The target, a DUF1801 domain-containing protein from Flavobacteriales: MNFELEKQWRALQKKLGEKIGETPEINSILFVIGLQELNIEFNKLTKDQKVEVMHIGLCVIFTPQGYYKPIGRDQDGWIHFDTVKKFPKLDADEQEEIIKEAIVEYYEA

The starting binder, a nanobody (VHH) of 115 residues: QLQLVESGGGLVQAGGSMRLSCAASRNIAKMTSGWHRQAPGKQRELVAKIFLGRTYYADSVKGRFTISRDNTKNTVYLQMNSLKVEDTAVYYCAAHEGLGEFKYWGQGTQVTVSS

A model of the two together, with the target as the first chain:
């Protein structure tokens, strides 16, 4: 476990939790990032659309590192991404760690 | 492990239609599925993709091509209408899931559009 990253992660969770009223987990944060990118209201989203929004959040946080690039918008105005650089082979814990790191970087930029 | 097998390619006259199919060896409902193509001397390019209920099309094919998926058959389709000579390429079925997952590819099927 990256001790410094976990410290940064806990601090971010606390900061965001003060604004939201509960401590957010990774998927909740990705969802918020995706909503901000789309500039849409979440109260009109289907179950599948909420997953789509979280996926957009994931692409957004990894775009500065060159893993994704935006490729355009569909007819509803939703942004789409394509993979540019392959991620290394990662187990579940390693994937979680790099996602946390990317989220921390997203909010510090 | 995921195997993807394309079918439906061949020779067609300009203005014609063709449907490509991609059979997957397991359930792909939670994956992004798509079609890419590569013409001689060009880089492989995205044609269309589908994730859950959301579809995306390259500008060069919008209004002419339709991607769909039948999750009960683990099959992805590309309906190609109003075909142009420029659509001549090897078409590849592709799928991927999650962060850090492998991107899976079929072997490709040739589509040749004659004038």
């Amino acid at each position: 476990m990256n001790f410094e990253l976990e410290k940064q992660w806990r601090a971010l969770q606390k900061k965001l939790g003060e604004k939201i009223g509960e401590t957010p987990e990774i998927n909740s944060i990705l969802f918020v990032i995706g909503l901000q990118e789309l500039n849409i209201e979440f109260n009109k989203l289907t179950k599948d659309q909420k997953v789509e929004v979280m996926h957009i959040g994931l692409c957004v946080i990894f775009t500065p590192q060159g893993y994704y690039k935006p490729i355009g918008r569909d007819q509803d105005g939703w942004i789409h991404f394509d993979t540019v650089k392959k991620f290394p082979k990662l187990d579940a814990d390693e994937q979680e760690e790099i996602i946390k790191e990317a989220i921390v970087e997203y909010y510090e930029a | 492990q995921l195997q993807l097998v394309e079918s439906g390619g061949g020779l067609v006259q300009a203005g014609g239609s063709m449907r490509l199919s991609c059979a997957a060896s397991r359930n792909i409902a939670k994956m992004t599925s798509g079609w890419h193509r590569q013409a001689p001397g060009k880089q492989r390019e995205l044609v269309a993709k589908i994730f859950l209920g959301r579809t995306y099309y390259a500008d060069s094919v919008k209004g002419r091509f339709t991607i769909s998926r039948d999750n009960t058959k683990n099959t992805v389709y590309l309906q190609m209408n109003s075909l142009k000579v420029e659509d001549t390429a090897v078409y590849y079925c592709a799928a991927h899931e999650g962060l850090g997952e492998f991107k899976y590819w079929g072997q490709g099927t040739q589509v040749t559009v004659s004038s």

The site spans target helices bearing E52, H55, L58 and F62, strands bearing I71, D74, W78 and H80, and neighbouring loops. The nanobody meets it with its CDR2 and CDR3 loops. Residues are numbered sequentially along each chain, not by an antibody scheme. All structures here are computed, so every effect on binding is a prediction and not a measurement.

## Mutant 1

Problem: Binder G100, in CDR3, only grazes target F87. Does G100->T bring about stronger predicted binding than that of the starting design?

Solution: No; predicted binding is about the same, and the starting design is retained. The threonine rests against target L90 and Q95, and binder K103 gains a salt bridge to target D82. However, binder F51 loses contact with target V51, and binder G53 loses its backbone hydrogen bond to target E52. The gains and losses may cancel.

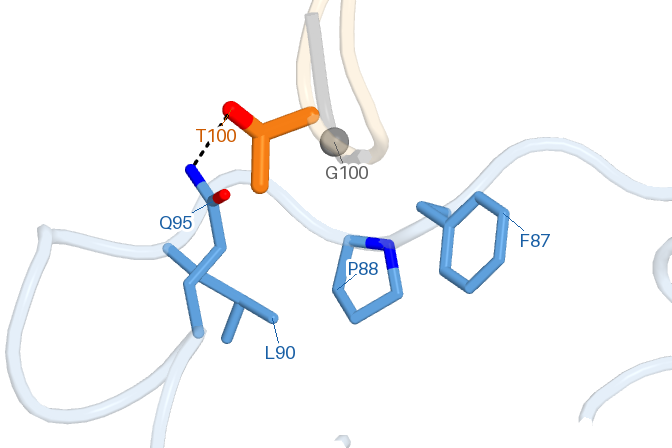
G100->T, with the old residue in gray, the new one in orange and target F87, P88, L90 and Q95 in blue. Throughout, dashed lines are the polar contacts of just the one model drawn; the text counts only contacts that most of the models share.

## Mutant 2

Problem: Binder L52, in CDR2, lies against target D48, V51 and E52. Evaluate the effect of L52->D on predicted affinity.

Solution: Predicted affinity falls sharply. No reliable bound arrangement emerges, so the reason must be inferred: aspartate removes a nonpolar surface and brings a negative charge to an already acidic stretch of helix.

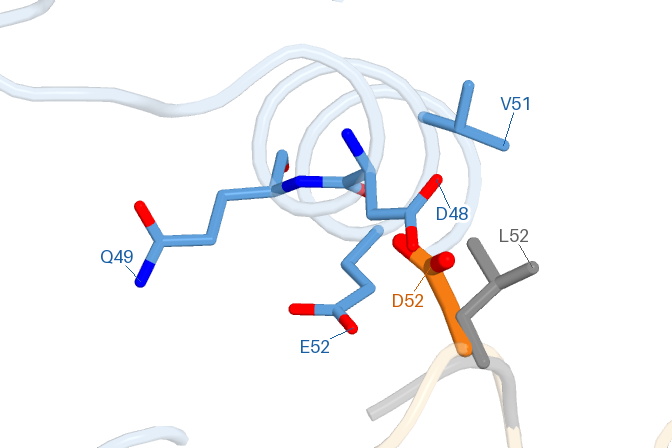
L52->D, overlaid on the earlier design's pose, with target D48, Q49, V51 and E52.

## Mutant 3

Problem: Binder L99, in CDR3, nestles among target L58, F62, F87 and I98. Does L99->E compromise predicted binding relative to the best design so far?

Solution: Yes, it is predicted to compromise binding severely, and the binder's placement becomes uncertain. These target residues form a hydrophobic pocket, where a carboxylate would probably shed its water without finding a compensating charge.

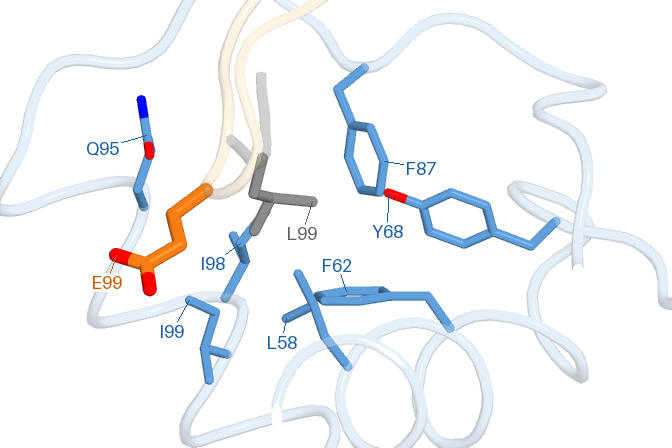
L99->E, overlaid on the earlier design's pose, among target L58, F62, F87 and I98.

## Mutant 4

Problem: Binder F51, in CDR2, leans on target V51, E52 and H55. Is F51->H expected to make this binder stickier to the target?

Solution: No, it is predicted to be far less sticky, and its contacts cannot be assigned with confidence. Histidine keeps a flat ring but is smaller and more polar, which suggests that this helix surface needs the broad nonpolar face of phenylalanine.

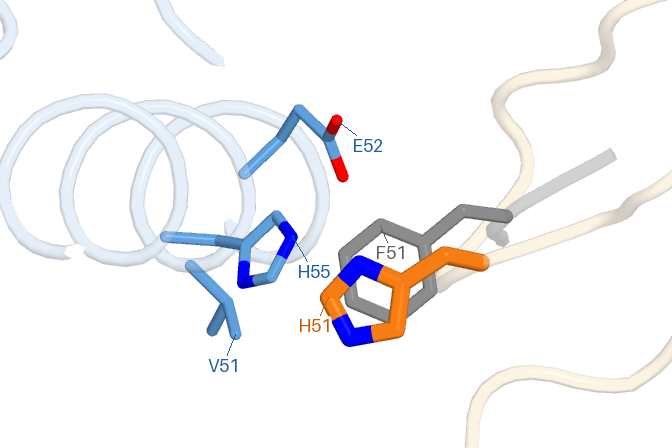
F51->H beside target V51, E52 and H55.

## Mutant 5

Problem: Binder L99 occupies the pocket lined by target L58, F62, F87 and I98. Comment on whether L99->Q favours or disfavours predicted binding.

Solution: It disfavours predicted binding, though less than glutamate does. The model again settles on no trustworthy complex. Glutamine has roughly the shape of glutamate without the charge, so polarity itself appears costly here, with charge adding a further penalty.

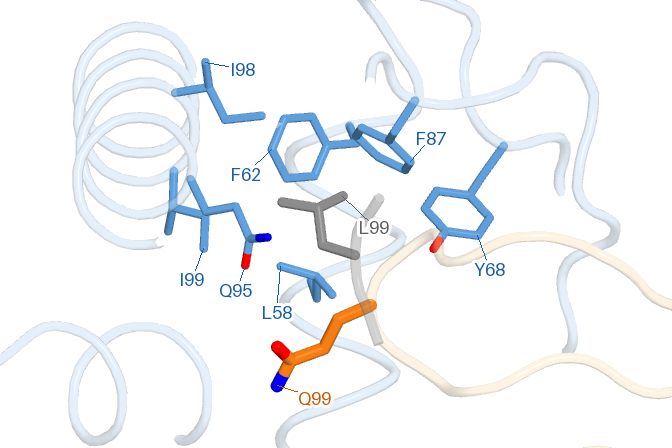
L99->Q among target L58, F62, F87 and I98.

## Mutant 6

Problem: The side chain of binder L99 reaches target L58, F62, F87 and I98. Does L99->S bring about stronger predicted binding than that of the best design so far?

Solution: No, predicted binding weakens, and the binder is not placed reliably. Serine is short and polar, and probably leaves much of the pocket unfilled.

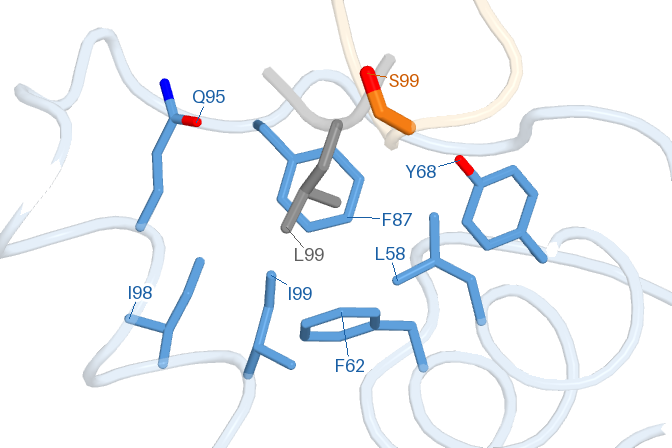
L99->S with target L58, F62, Y68, F87 and I98.

## Mutant 7

Problem: Binder R54, in CDR2, lies along target E52, W78 and H80 and forms salt bridges with target E52, D74 and D76. Evaluate the effect of R54->K on predicted affinity.

Solution: Predicted affinity decreases greatly, with no dependable structure to inspect. Lysine keeps the positive charge, so charge alone seems insufficient. Arginine's flat guanidinium group can bridge several carboxylates and rest against aromatic rings, which lysine's compact amine does less well.

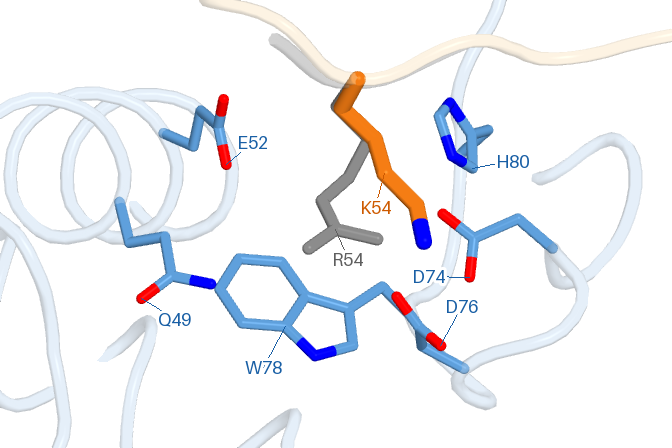
R54->K, overlaid on the earlier design's pose, with target E52, D74, D76, W78 and H80.

## Mutant 8

Problem: Binder G53, in CDR2, hydrogen-bonds through its backbone to target E52. Does G53->S compromise predicted binding relative to the best design so far?

Solution: No, it is a predicted improvement, and this mutant becomes the best design so far. Serine keeps the backbone bond and adds a side-chain hydrogen bond to the same target E52. A small hydroxyl donor suits a carboxylate, which likely explains the gain. S53 is carried forward.

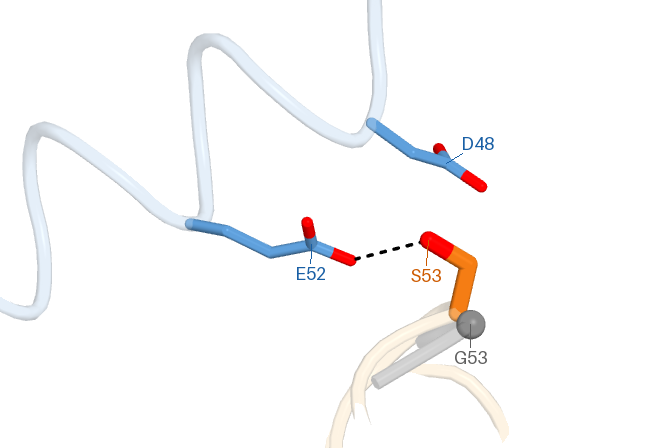
G53->S beside target D48 and E52.

## Mutant 9

Problem: In the design carrying S53, binder F51 covers target V51, E52 and H55. Is F51->L expected to make this binder stickier?

Solution: No, it is modelled as much less sticky. Leucine keeps only the contact with target H55. Since histidine also fares badly, the position seems to need size, flatness and nonpolar character together.

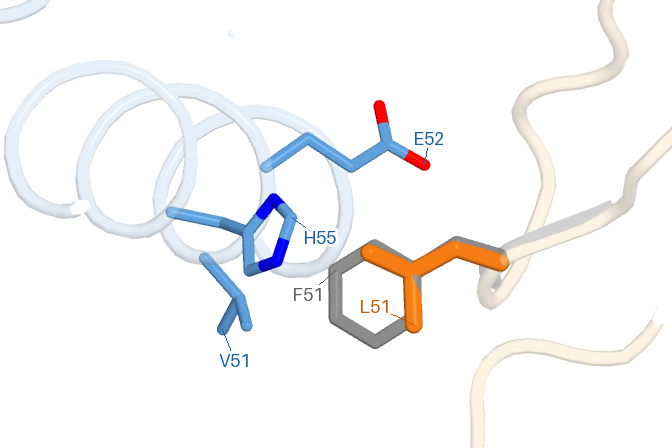
F51->L beside target V51, E52 and H55.

## Mutant 10

Problem: Binder R54 pairs with target E52, D74 and D76, touches target W78 and H80, and now also bonds to E52 through its backbone. Comment on whether R54->D favours or disfavours predicted binding.

Solution: It strongly disfavours predicted binding, and no credible complex results. Aspartate cannot form these salt bridges and is probably repelled by the target's acidic cluster.

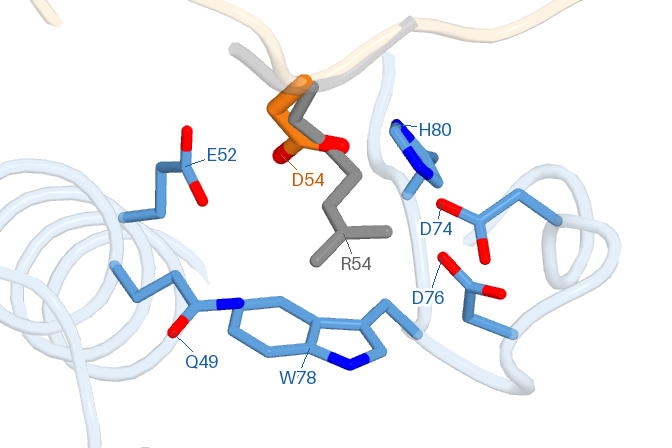
R54->D, overlaid on the earlier design's pose, with target E52, D74, D76 and W78.

## Mutant 11

Problem: Binder L52 rests on target D48, V51 and E52. Does L52->G bring about stronger predicted binding than that of the best design so far?

Solution: No, predicted binding weakens greatly, and the bound geometry is unresolved. Glycine offers no side chain to cover the helix, and its flexibility may also loosen CDR2.

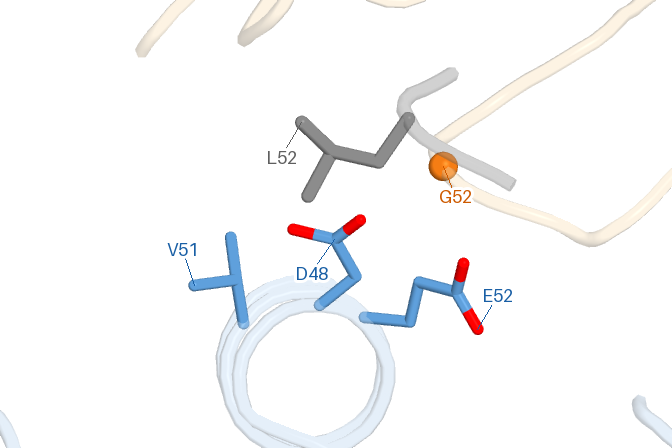
L52->G beside target D48, V51 and E52.

## Mutant 12

Problem: With S53 as its neighbour, binder R54 still engages target E52, D74, D76, W78 and H80. Evaluate the effect of R54->K on predicted affinity in this setting.

Solution: Predicted affinity again drops steeply, and the binder cannot be positioned with confidence. The added serine does not rescue lysine, supporting the inference that arginine's shape matters as well as its charge.

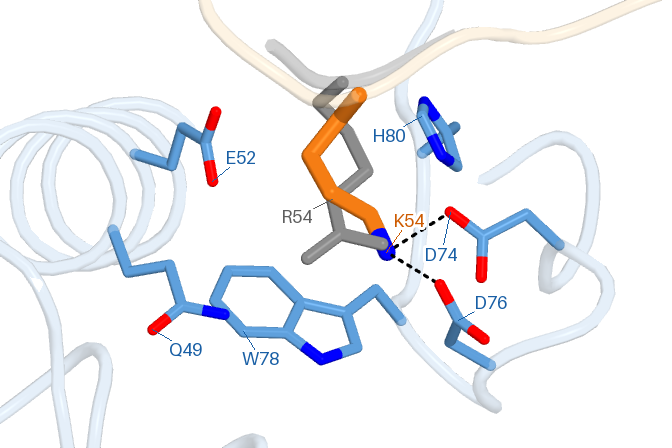
R54->K among target E52, D74, D76, W78 and H80.

## Mutant 13

Problem: Binder L99 still contacts target L58, F62, F87 and I98. With binder S53 present, does L99->S compromise predicted binding?

Solution: Yes, predicted binding suffers. Serine gives up the pocket contacts and lies against target Y68, hydrogen-bonding to it through both backbone and side chain, while binder G100 loses its own backbone bond to Y68. The new polar contacts apparently do not repay the lost hydrophobic burial.

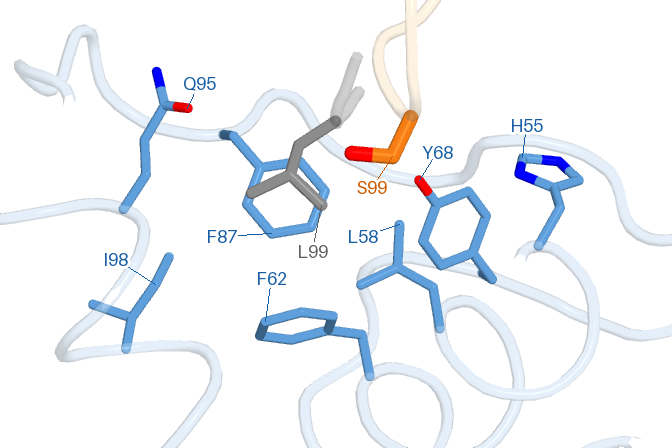
L99->S with target L58, F62, Y68 and F87.

## Mutant 14

Problem: Binder K49, in CDR2, donates a hydrogen bond to the backbone of target F81. Is K49->M expected to make this binder stickier?

Solution: No, it is predicted to be far less sticky. Methionine only brushes target I71 and F81, although binder L99 gains a contact with target I99. Methionine has a similar reach but no amine, so lysine's charged, hydrogen-bonding tip is probably what this strand needs.

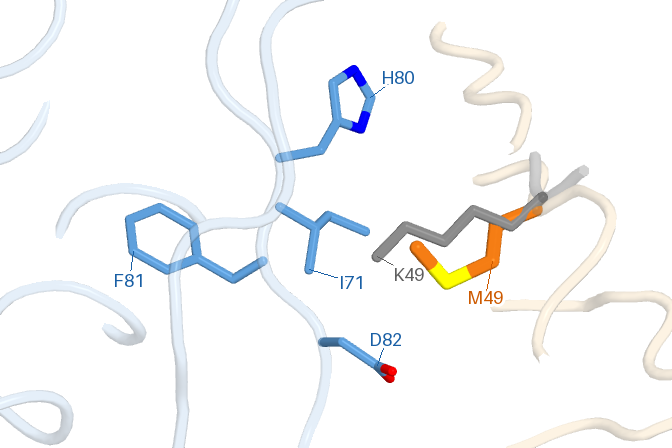
K49->M near target I71, H80, F81 and D82.

## Mutant 15

Problem: Binder Y56, in CDR2, lies across target I71, G72 and H80 and hydrogen-bonds to the I71 backbone. Comment on whether Y56->V favours or disfavours predicted binding.

Solution: It heavily disfavours predicted binding and leaves the interface undefined. Valine lacks both the ring and the hydroxyl, so it probably cannot span the strand. This mutant does not separate the two losses.

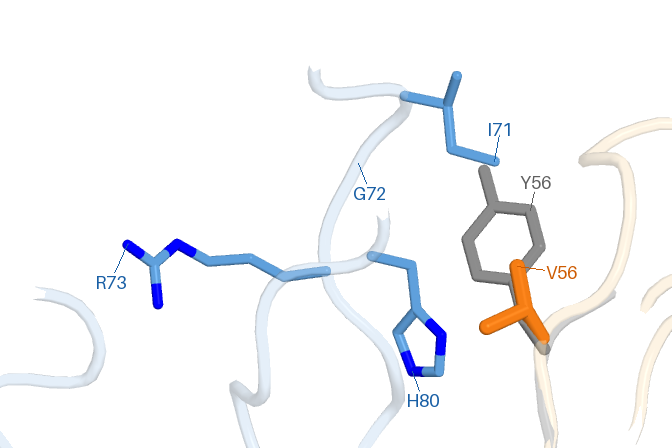
Y56->V, overlaid on the earlier design's pose, with target I71, G72, R73 and H80.

## Mutant 16

Problem: In the best design so far, binder G100 makes a backbone hydrogen bond to target Y68. Does G100->S bring about stronger predicted binding?

Solution: Yes, stronger binding is predicted, and S100 joins S53 in the best design so far. The serine itself only skims target F87. Elsewhere, binder K49 trades its bond to target F81 for packing and a hydrogen bond with target H80, binder Y56 reaches target R73, and binder E101 leaves target T83 and K86.

These contacts do not clearly explain the gain. Serine may subtly reshape CDR3, although threonine, tried without S53, brings no such benefit.

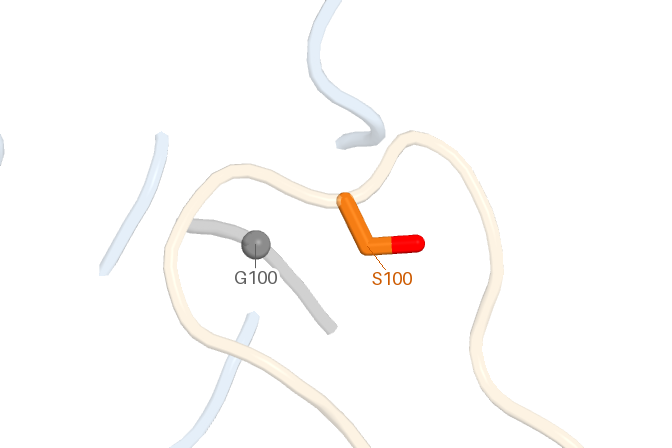
G100->S, with the old binder overlaid on the new pose and no target residue close enough to draw.

## Mutant 17

Problem: Binder G98, in CDR3, hydrogen-bonds through its backbone to target Y68. Evaluate the effect of G98->F on predicted affinity.

Solution: Predicted affinity increases, and F98 is carried forward with S53 and S100. The ring settles against target H55, L58 and C59, and the backbone of binder L99 now bonds to target Y68. Binder F51 loses contact with target V51, and binder E101 loses a hydrogen bond to the backbone of target K89. Covering helix surface that glycine cannot reach likely outweighs those losses.

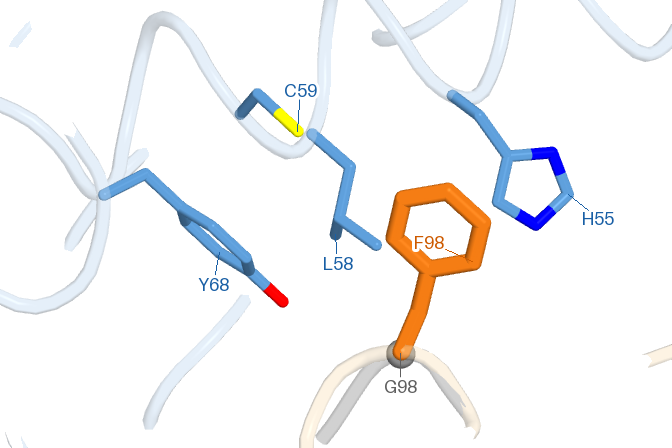
G98->F with target H55, L58, C59 and Y68.

## Mutant 18

Problem: Binder L99 now sits among target L58, F62, F87, Q95 and I99, its backbone bonded to target Y68. Does L99->I compromise predicted binding relative to the best design so far?

Solution: No, predicted binding roughly matches it, and leucine stays. Isoleucine keeps the same contacts and adds a backbone hydrogen bond to target Q95, without evident benefit. The pocket seems to care more about nonpolar bulk than about where the side chain branches.

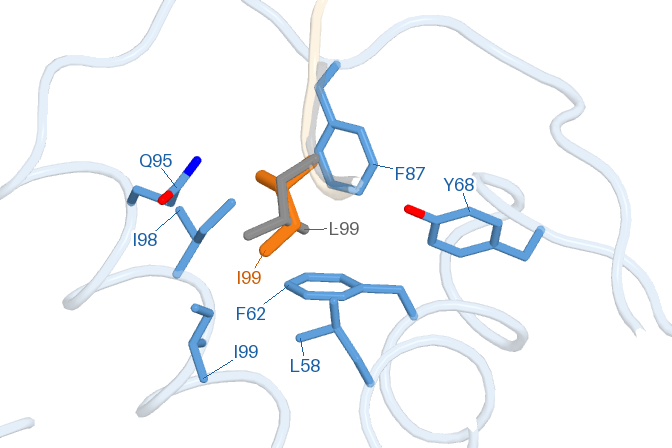
L99->I among target L58, F62, Y68, F87, Q95 and I99.

## Mutant 19

Problem: Binder L52 remains against target D48, V51 and E52. Is L52->A expected to make this binder stickier?

Solution: No, it is predicted to be less sticky, so leucine is kept. Alanine touches target D48 and E52 but not V51, which binder F51 picks up. Binder S53 shifts its side-chain hydrogen bond from target E52 to D48, and binder L99 loses target L58. Alanine probably preserves part of leucine's packing, consistent with a milder penalty than glycine or aspartate incurs in earlier designs.

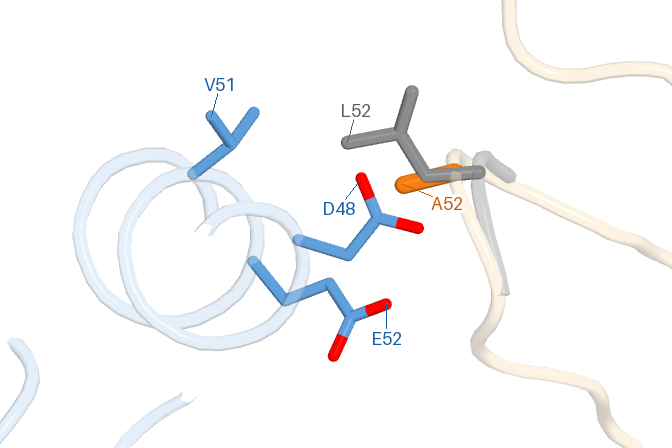
L52->A beside target D48, V51 and E52.

## What the target wants

The best design overall carries G53->S + G98->F + G100->S: QLQLVESGGGLVQAGGSMRLSCAASRNIAKMTSGWHRQAPGKQRELVAKIFLSRTYYADSVKGRFTISRDNTKNTVYLQMNSLKVEDTAVYYCAAHEFLSEFKYWGQGTQVTVSS

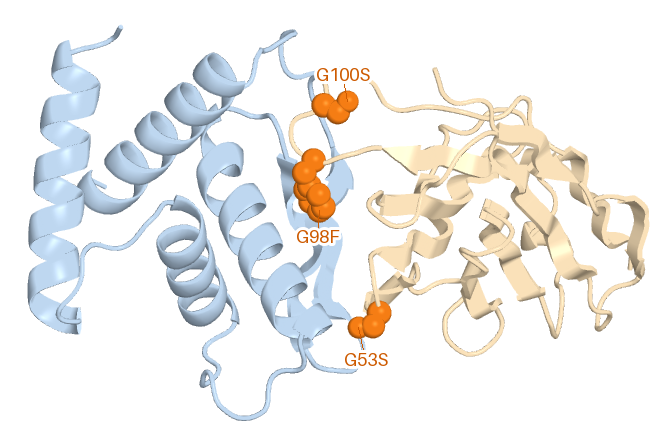
The whole final complex, with the target in pale blue, the binder in pale orange and the side chains that differ from the start as orange spheres.

This design is predicted to bind far better than the starting one, and its interface is modelled with confidence.

In CDR2, the predictions favour arginine at binder position 54, facing target E52, D74 and D76, and a small hydrogen-bond donor, serine, at 53. They favour binder F51 and L52 as nonpolar cover for the helix, and binder K49 and Y56 for hydrogen bonds and packing along the target strands.

In CDR3, they favour leucine or isoleucine at binder position 99, in the pocket around target L58, F62 and F87, with phenylalanine at binder position 98 extending that cover to target H55 and C59. Serine is favoured at binder position 100, for less clear reasons.

The binder changes they argue against are polar or charged residues at 99, an acidic or shortened side chain at 52, an acid at 54 and valine at 56. Even the seemingly mild R54->K, F51->L, F51->H and K49->M carry large predicted costs, so keeping only a side chain's charge, hydrophobicity or rough shape is unlikely to be enough at these positions.